The binder covers a surface of the target, a bacterial type II toxin-antitoxin system HicB family antitoxin, formed by a strand, its flanking loops and a neighbouring helix. One end of this surface is rich in acidic side chains, while the other is more hydrophobic and bordered by a lysine and a histidine.

Target sequence: MSSTTTNGIAQTHHKTSAKRKPEESLLVSNYNFTVVFTPAEEGGYTVTCPVLPGLVTEGDTLREAREMAREAITGYLEVLMKHGQPLPEKKSRVRTEQIEIKVMAAA

Starting design, a helical minibinder of 73 residues: MTLEEAEEKAEEINREALEKGLSRKERREELRKLAKETKDADARLIFYVYAAPPAEEGYKKRIEKLLAYIRKQ

Computed backbone of the complex, before any changes:
């Protein structure tokens, strides 16, 4: 099974332990990332993001995995910003396709 | 909190989860909650990485790859 319609949306606001600060005073940047949902052997989904190497998360349902991906991707971007690293392009250039392969089975 | 302290804390959560028989969801939610309460971005990301199940290489190697990519300049 392949996932063809999942996007990750990076948010630039941060939550702190003492209080929550909304980002209304900052410019909002919308990112669209391709994410890959892989069914896990124990159930649920593992999520990876091709343009963010090393990022892995998971959830017990597709909805939960999507929520975890959103949070982890946001955290990854925050780390990149903290270290002055280039952020990925706002629109991912990753493509997904279904390619049909017909294999002749011996009868 | 330092990266080393964050890794140690996350490892402790994993050990306690195994010892007490916590579900995968319960373990993940503890790490997710800790990440949301953590101000340092590096430590927060470590907790999100630990919320996923480990690969064969383990969390330390995964984190090393992630940090090496981030520092690649």
């Amino acid at each position: 099974m392949s996932s063809t319609t999942t996007n990750g949306i990076a948010q630039t606001h941060h939550k702190t332990s003492a209080k929550r600060k909304p980002e209304e005073s900052l410019l909002v940047s919308n990112y669209n990332f391709t994410v890959v949902f892989t069914p896990a052997e124990e159930g649920g989904y593992t999520v990876t993001c091709p343009v963010l190497p090393g990022l892995v998360t998971e959830g017990d349902t597709l909805r939960e995995a999507r929520e975890m991906a959103r949070e982890a991707i946001t955290g990854y971007l925050e780390v990149l910003m903290k270290h002055g690293q280039p952020l990925p392009e706002k629109k991912s250039r990753v493509r997904t396709e279904q390619i049909e392969i017909k294999v002749m089975a011996a009868a | 909190m330092t990266l080393e302290e964050a890794e140690e804390k996350a490892e402790e959560i994993n050990r306690e989860a195994l010892e007490k028989g916590l579900s995968r969801k319960e373990r993940r939610e503890e790490l997710r909650k800790l990440a949301k309460e953590t101000k340092d971005a590096d430590a927060r990301l470590i907790f999100y990485v630990y919320a996923a199940p480990p690969a064969e290489e383990g969390y330390k190697k995964r984190i090393e790859k992630l940090l090496a990519y981030i520092r690649k300049q």

All structures and effects described here are predicted by computation, not measured. Each mutant alters the binder and is compared with the incumbent, the best design so far, from which it is made.

With arginine 28 to histidine introduced, predicted affinity rises sharply, and this mutant becomes the incumbent. In the binder's second helix, Arg28 forms salt bridges with target Glu58, Asp60 and Glu64. Histidine instead lies against Glu58 and Gly59 and hydrogen-bonds to Glu64, while binder Arg24 takes over Asp60 and binder Tyr48 gains a backbone hydrogen bond to target Thr57. The gain may come from this wider rearrangement.

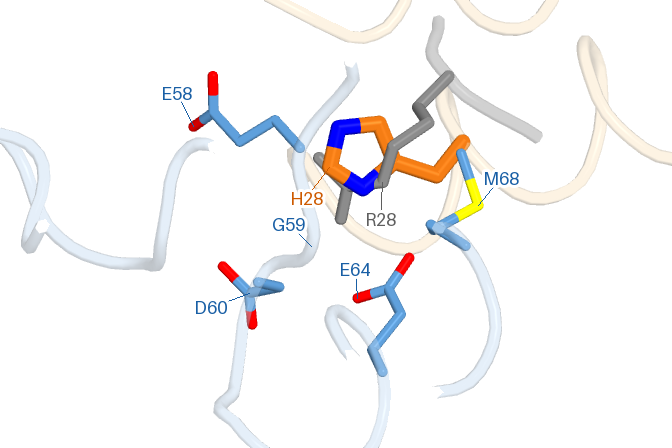
Arginine 28 to histidine, with the old side chain gray, the new one orange and target residues, including Glu58, Asp60 and Glu64, blue. Each close-up shows one of several predicted models, with close polar atoms joined by dashes; the discussion ignores those that don't recur across predictions.

For the mutant combining histidine 28 to asparagine, alanine 41 to glycine, alanine 52 to leucine and lysine 72 to leucine, binding probably deteriorates greatly. The binder cannot be placed reliably on the target. Leucine may be too large where alanine meets target Val56 and Thr57, but no single mutation can be blamed.

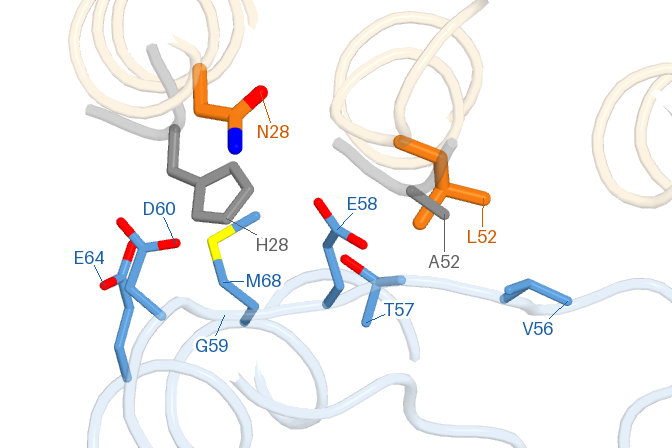
Alanine 52 to leucine and histidine 28 to asparagine, with target Val56, Thr57, Glu58 and Glu64.

A loop mutation, alanine 52 to glycine, is predicted to leave binding about as it is, so the incumbent stays. Without the methyl group, the residue only grazes target Val56, Thr57 and Glu58, which suggests that alanine's packing there contributes little.

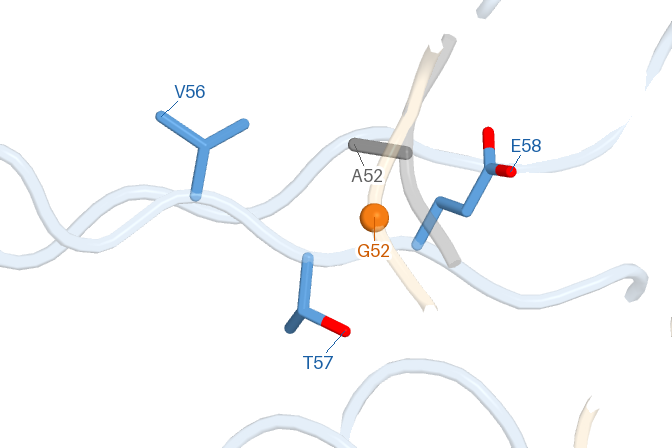
Alanine 52 to glycine beside target Val56, Thr57 and Glu58.

In terms of binding, arginine 24 to lysine, aspartate 40 to histidine, tyrosine 69 to phenylalanine and arginine 71 to proline together presumably make the binder inferior to the incumbent. Binder Lys24 pairs with target Glu58 rather than Asp60, and position 40 loses its salt bridge to target Lys82. Binder Phe69 reaches target Val79 and Leu80, but proline may disturb the fourth helix. These effects cannot be separated.

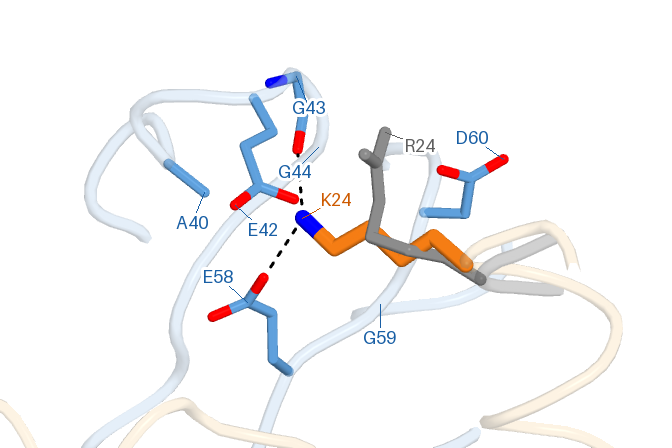
Arginine 24 to lysine near target Glu42, Gly43, Glu58 and Asp60.

With leucine 45 to phenylalanine introduced, modelled affinity falls steeply. The ring, on the binder's third helix, keeps leucine's contacts with target Tyr76 and Val79 and adds Gly75. Farther away, binder Arg24 and His28 lose their packing against target Gly43 and Gly59. The harmless glycine 52 mutant loses those too, so the contacts do not explain the drop.

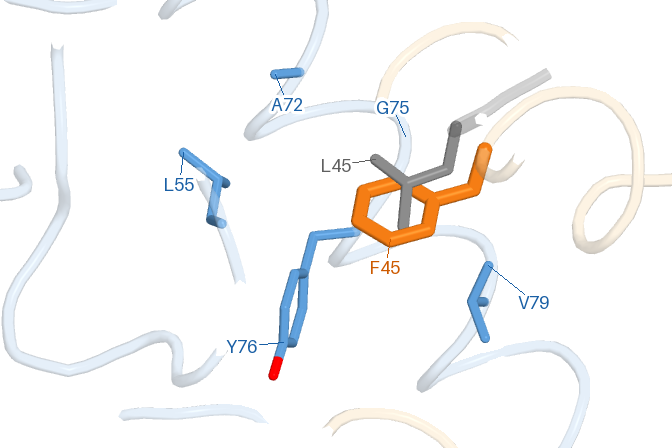
Leucine 45 to phenylalanine among target Leu55, Gly75, Tyr76 and Val79.

For the alanine 51 to leucine mutant, binding probably deteriorates severely. At the end of the third helix, alanine sits just within reach of target Thr57, Glu58 and Met68. Leucine presses on Met68, and its bulk may keep the binder from settling against the strand.

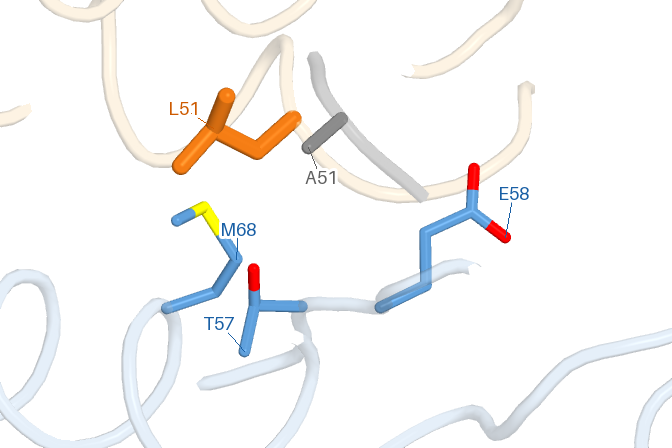
Alanine 51 to leucine facing target Thr57, Glu58 and Met68.

A set of helix mutations, lysine 25 to arginine, histidine 28 to arginine, isoleucine 46 to valine and lysine 72 to asparagine, leaves predicted binding much the same and is not kept. Binder Arg28 recovers its salt bridges and Arg25 pairs with target Glu64, while positions 46 and 72 make no lasting contact. Arginine at 28 thus appears able to match histidine when other residues change too.

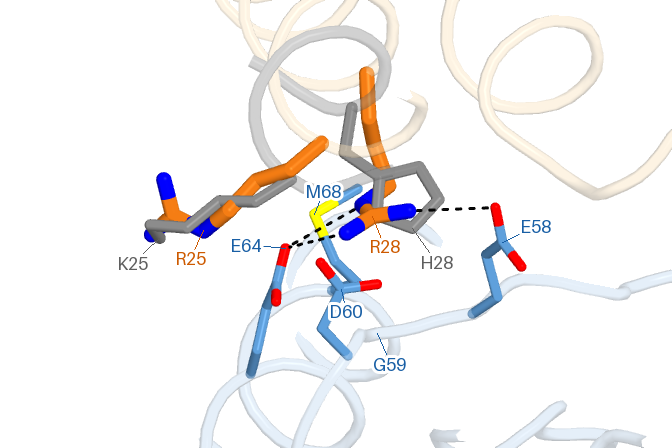
Histidine 28 to arginine and lysine 25 to arginine, with target Glu58, Asp60 and Glu64.

As a partner for the target, the aspartate 42 to isoleucine mutant is presumably far inferior to the incumbent. Near the start of the third helix, aspartate forms a salt bridge with target Lys82 and a hydrogen bond with His83. Isoleucine can make neither and rests on target Val79, and binder Asp40 also lets go of Lys82. Hydrophobic contact seems a poor substitute for this polar network.

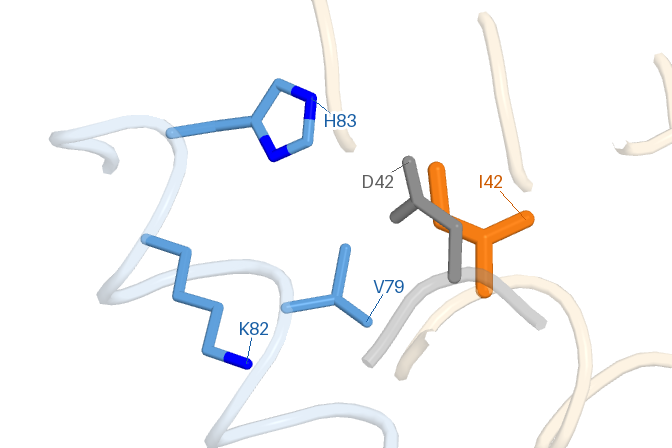
Aspartate 42 to isoleucine near target Val79, Lys82 and His83.

With alanine 52 to histidine introduced, computed affinity falls sharply. Histidine touches target Val56 and Thr57 just as alanine does. Since glycine is tolerated here, the likely problem is too little room for a ring between the binder's loop and the target's strand.

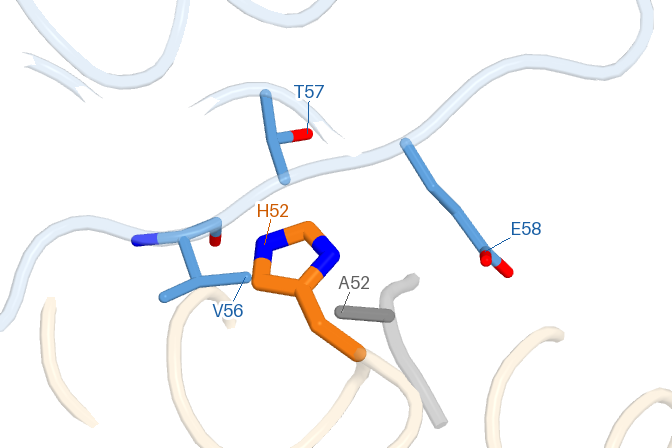
Alanine 52 to histidine beside target Val56, Thr57 and Glu58.

For the arginine 32 to lysine mutant, binding probably deteriorates. From the second helix, both side chains lie against target Met68, but arginine bridges Glu67 and Glu71, whereas lysine turns to Glu64. Binder His28 also loses its hydrogen bond to that glutamate. Arginine's reach and broad guanidinium group appear to matter beyond charge alone.

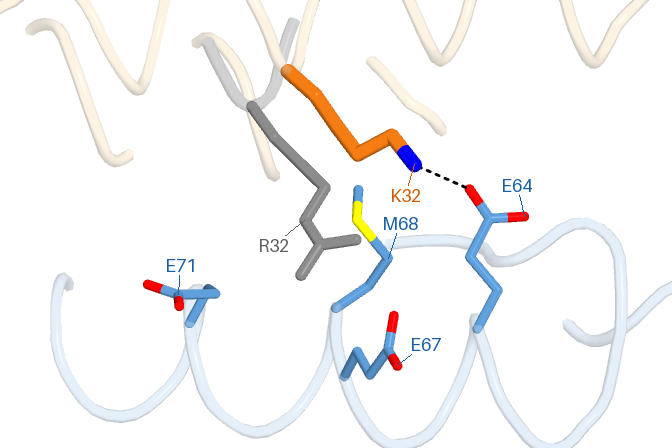
Arginine 32 to lysine with target Glu64, Glu67, Met68 and Glu71.

A combined change, aspartate 40 to histidine, aspartate 42 to histidine, leucine 66 to proline and glutamine 73 to arginine, is expected to weaken binding greatly. The binder shifts on the target, and neither histidine keeps the salt bridge to target Lys82. Proline may also distort the fourth helix. Binder Arg73 reaches target Tyr76, Leu80 and His83, apparently without compensating.

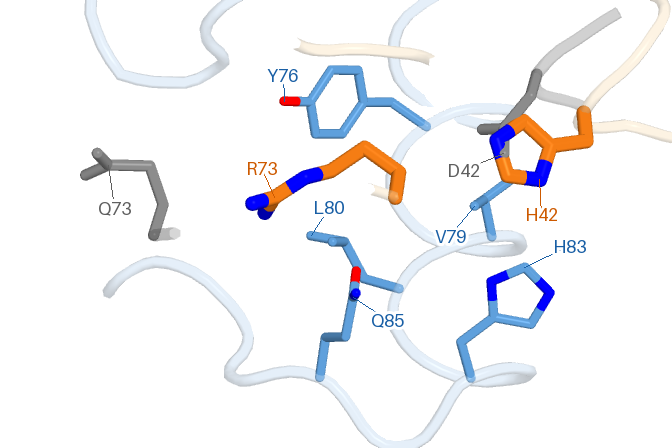
Glutamine 73 to arginine and aspartate 42 to histidine near target Tyr76, Val79 and His83, with the old binder laid onto the new pose.

In terms of binding, histidine 28 to arginine, alanine 41 to proline, leucine 45 to phenylalanine and alanine 52 to glycine presumably make the binder superior to the incumbent, and all four are carried forward. Binder Arg28 again bridges target Glu58, Asp60 and Glu64. Binder Pro41, at the start of the third helix where proline fits well, adds contact with target Lys82, and binder Phe45 now reaches target Leu55 as well as Gly75, Tyr76 and Val79.

Phenylalanine alone is strongly unfavourable and glycine alone is neutral, so the result appears to depend on the combination. The accompanying mutations may let the ring seat more deeply, though none can be credited individually.

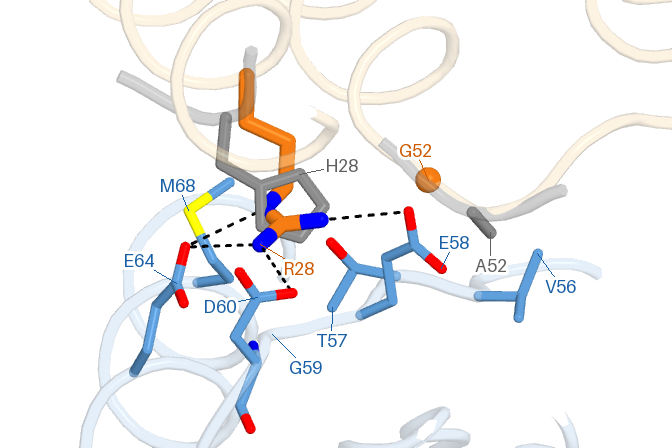
Histidine 28 to arginine and alanine 52 to glycine, with target Val56, Glu58, Asp60 and Glu64.

With proline 53 to leucine introduced, predicted affinity falls far below that of the new incumbent. Proline rests on target Val56, Thr57 and Glu58, whereas the mutant has no dependable placement. The rigid ring may both fit the strand and shape the binder's loop, especially next to a flexible glycine.

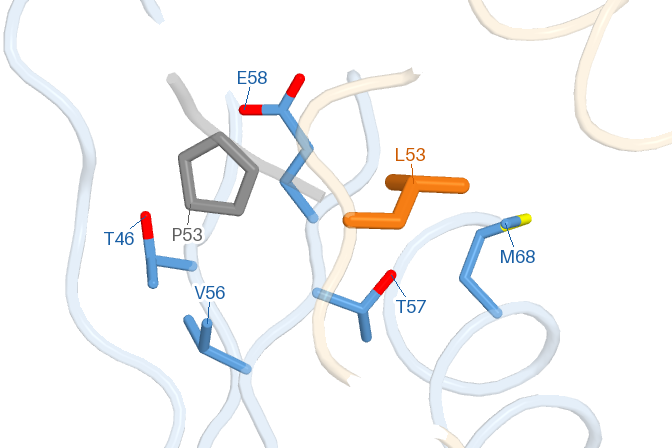
Proline 53 to leucine near target Val56, Thr57 and Glu58, with the mutant laid onto the earlier design's pose.

For the isoleucine 70 to leucine mutant, binding probably persists unchanged, and the incumbent stays. This fourth-helix residue trades target Tyr76, Val79 and Leu80 for His83, while binder Tyr69 picks up Leu80, perhaps making up the difference.

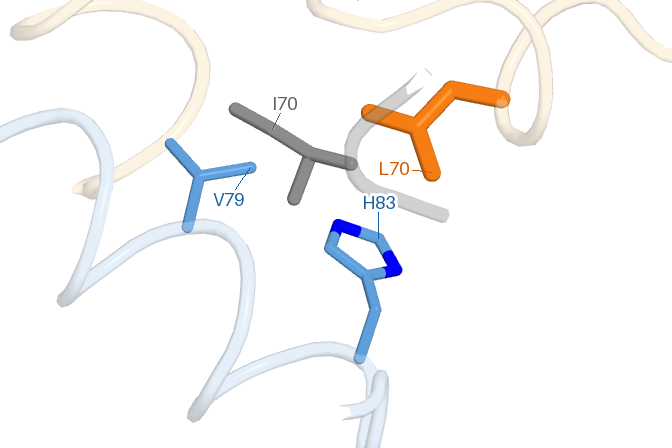
Isoleucine 70 to leucine near target Val79 and His83, with the old binder laid onto the new pose.

Another fourth-helix mutation, arginine 62 to isoleucine, is predicted to weaken binding. Arginine only brushes target Val56 and isoleucine makes no stable contact, so the contacts explain little. Losing a positive charge near an acidic target may contribute.

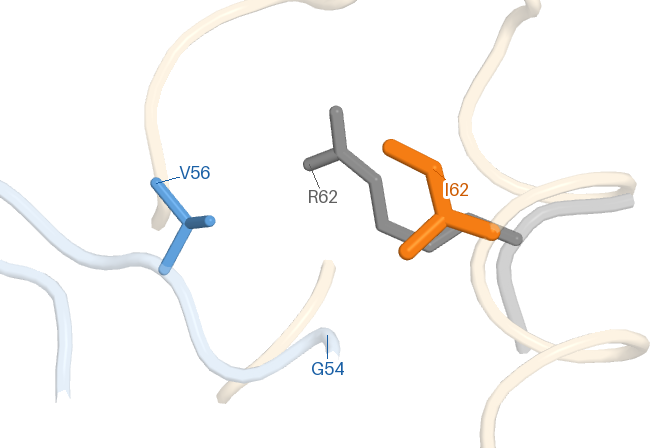
Arginine 62 to isoleucine near target Gly54 and Val56.

In binding terms, alanine 55 to glutamine presumably puts the binder on par with the incumbent, which is retained. Alanine in this loop stays clear of the target, and glutamine only skims its Val56. Binder Arg62 gains a hydrogen bond to the backbone of target Gly54 while binder Lys25 loses its salt bridge to target Glu64, changes that may cancel.

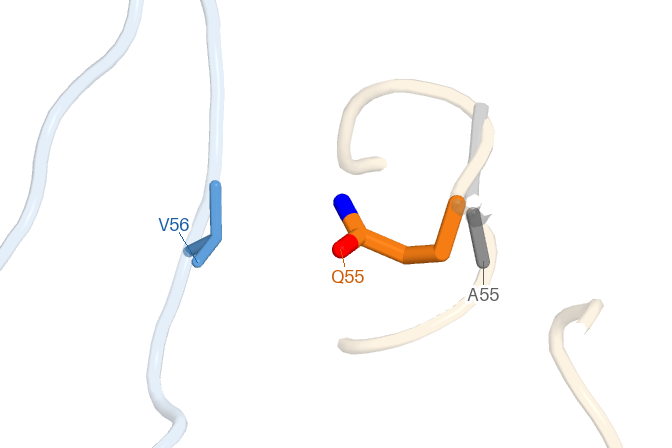
Alanine 55 to glutamine near target Val56.

With aspartate 42 to glutamate, phenylalanine 45 to leucine, proline 53 to glycine and isoleucine 70 to leucine introduced, expected affinity falls steeply. Glutamate preserves the polar bonds to target Lys82 and His83, and position 70 keeps its hydrophobic partners. However, binder Leu45 no longer reaches target Leu55 or Gly75, and glycine gives up most of proline's contact with the strand. These packing losses are plausible causes, although neither is isolated.

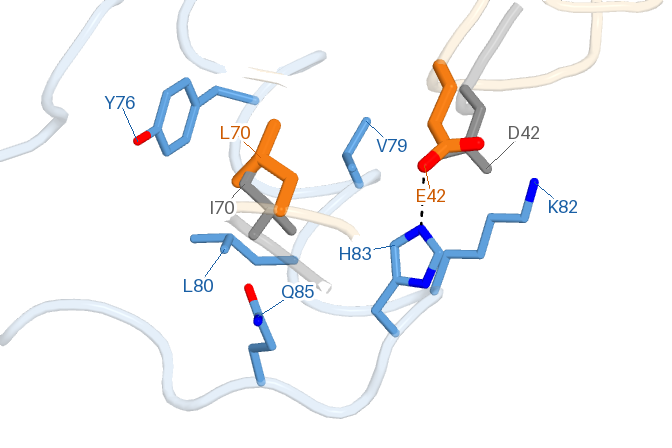
Isoleucine 70 to leucine and aspartate 42 to glutamate, with target Tyr76, Val79, Lys82 and His83.

For the mutant carrying glutamate 29 to glutamine, phenylalanine 45 to leucine, proline 53 to leucine and arginine 62 to asparagine, binding probably deteriorates greatly. No trustworthy arrangement of the complex emerges. Leucine at 53 has that effect by itself, so it could mask any benefit of removing the binder's negative charge near target Glu64.

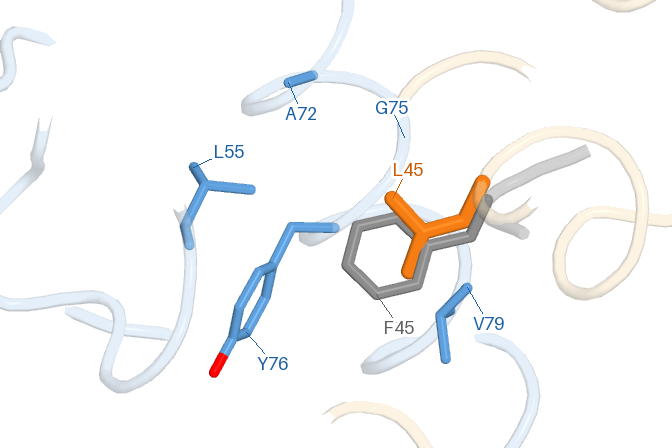
Phenylalanine 45 to leucine among target Leu55, Gly75, Tyr76 and Val79.

The best design overall differs from the start by alanine 41 to proline, leucine 45 to phenylalanine and alanine 52 to glycine, with position 28 having returned to arginine. It is predicted to bind far better than the starting design.

Final design: MTLEEAEEKAEEINREALEKGLSRKERREELRKLAKETKDPDARFIFYVYAGPPAEEGYKKRIEKLLAYIRKQ

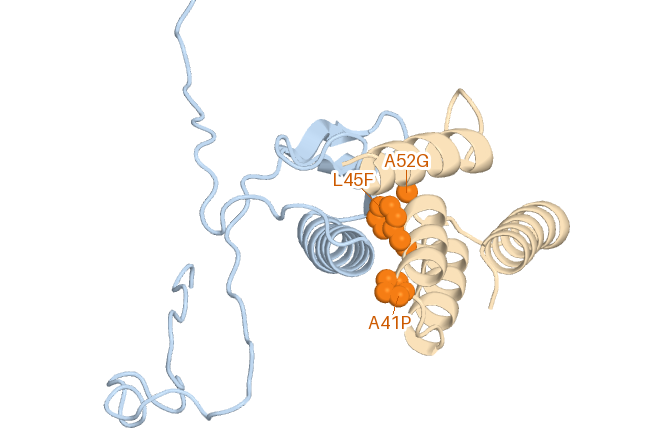
The whole final complex, with the target pale blue, the binder pale orange and the side chains that differ from the start as orange spheres.

The predictions favour a binder that matches the charges at both ends of this site and packs closely between them. At the acidic end, binder Arg24, Lys25 and Arg28 engage target Glu42, Glu58, Asp60 and Glu64, with histidine a strong alternative at 28 in the starting context. Binder position 32 favours arginine over lysine opposite target Glu67 and Glu71. At the other end, binder Asp40 and Asp42 supply negative charge for target Lys82, and Asp42 also hydrogen-bonds to target His83.

In the middle, binder position 45 calls for a hydrophobic side chain against target Tyr76 and Val79, supported by isoleucine or leucine at binder position 70. Phenylalanine at 45 is favoured only in the company of binder Arg28, Pro41 and Gly52. Along the target's strand, the predictions favour small binder residues at 51 and 52, proline at 53 and arginine at 62. They disfavour adding bulk against that strand, replacing that proline and removing the acidic side chains that face target Lys82.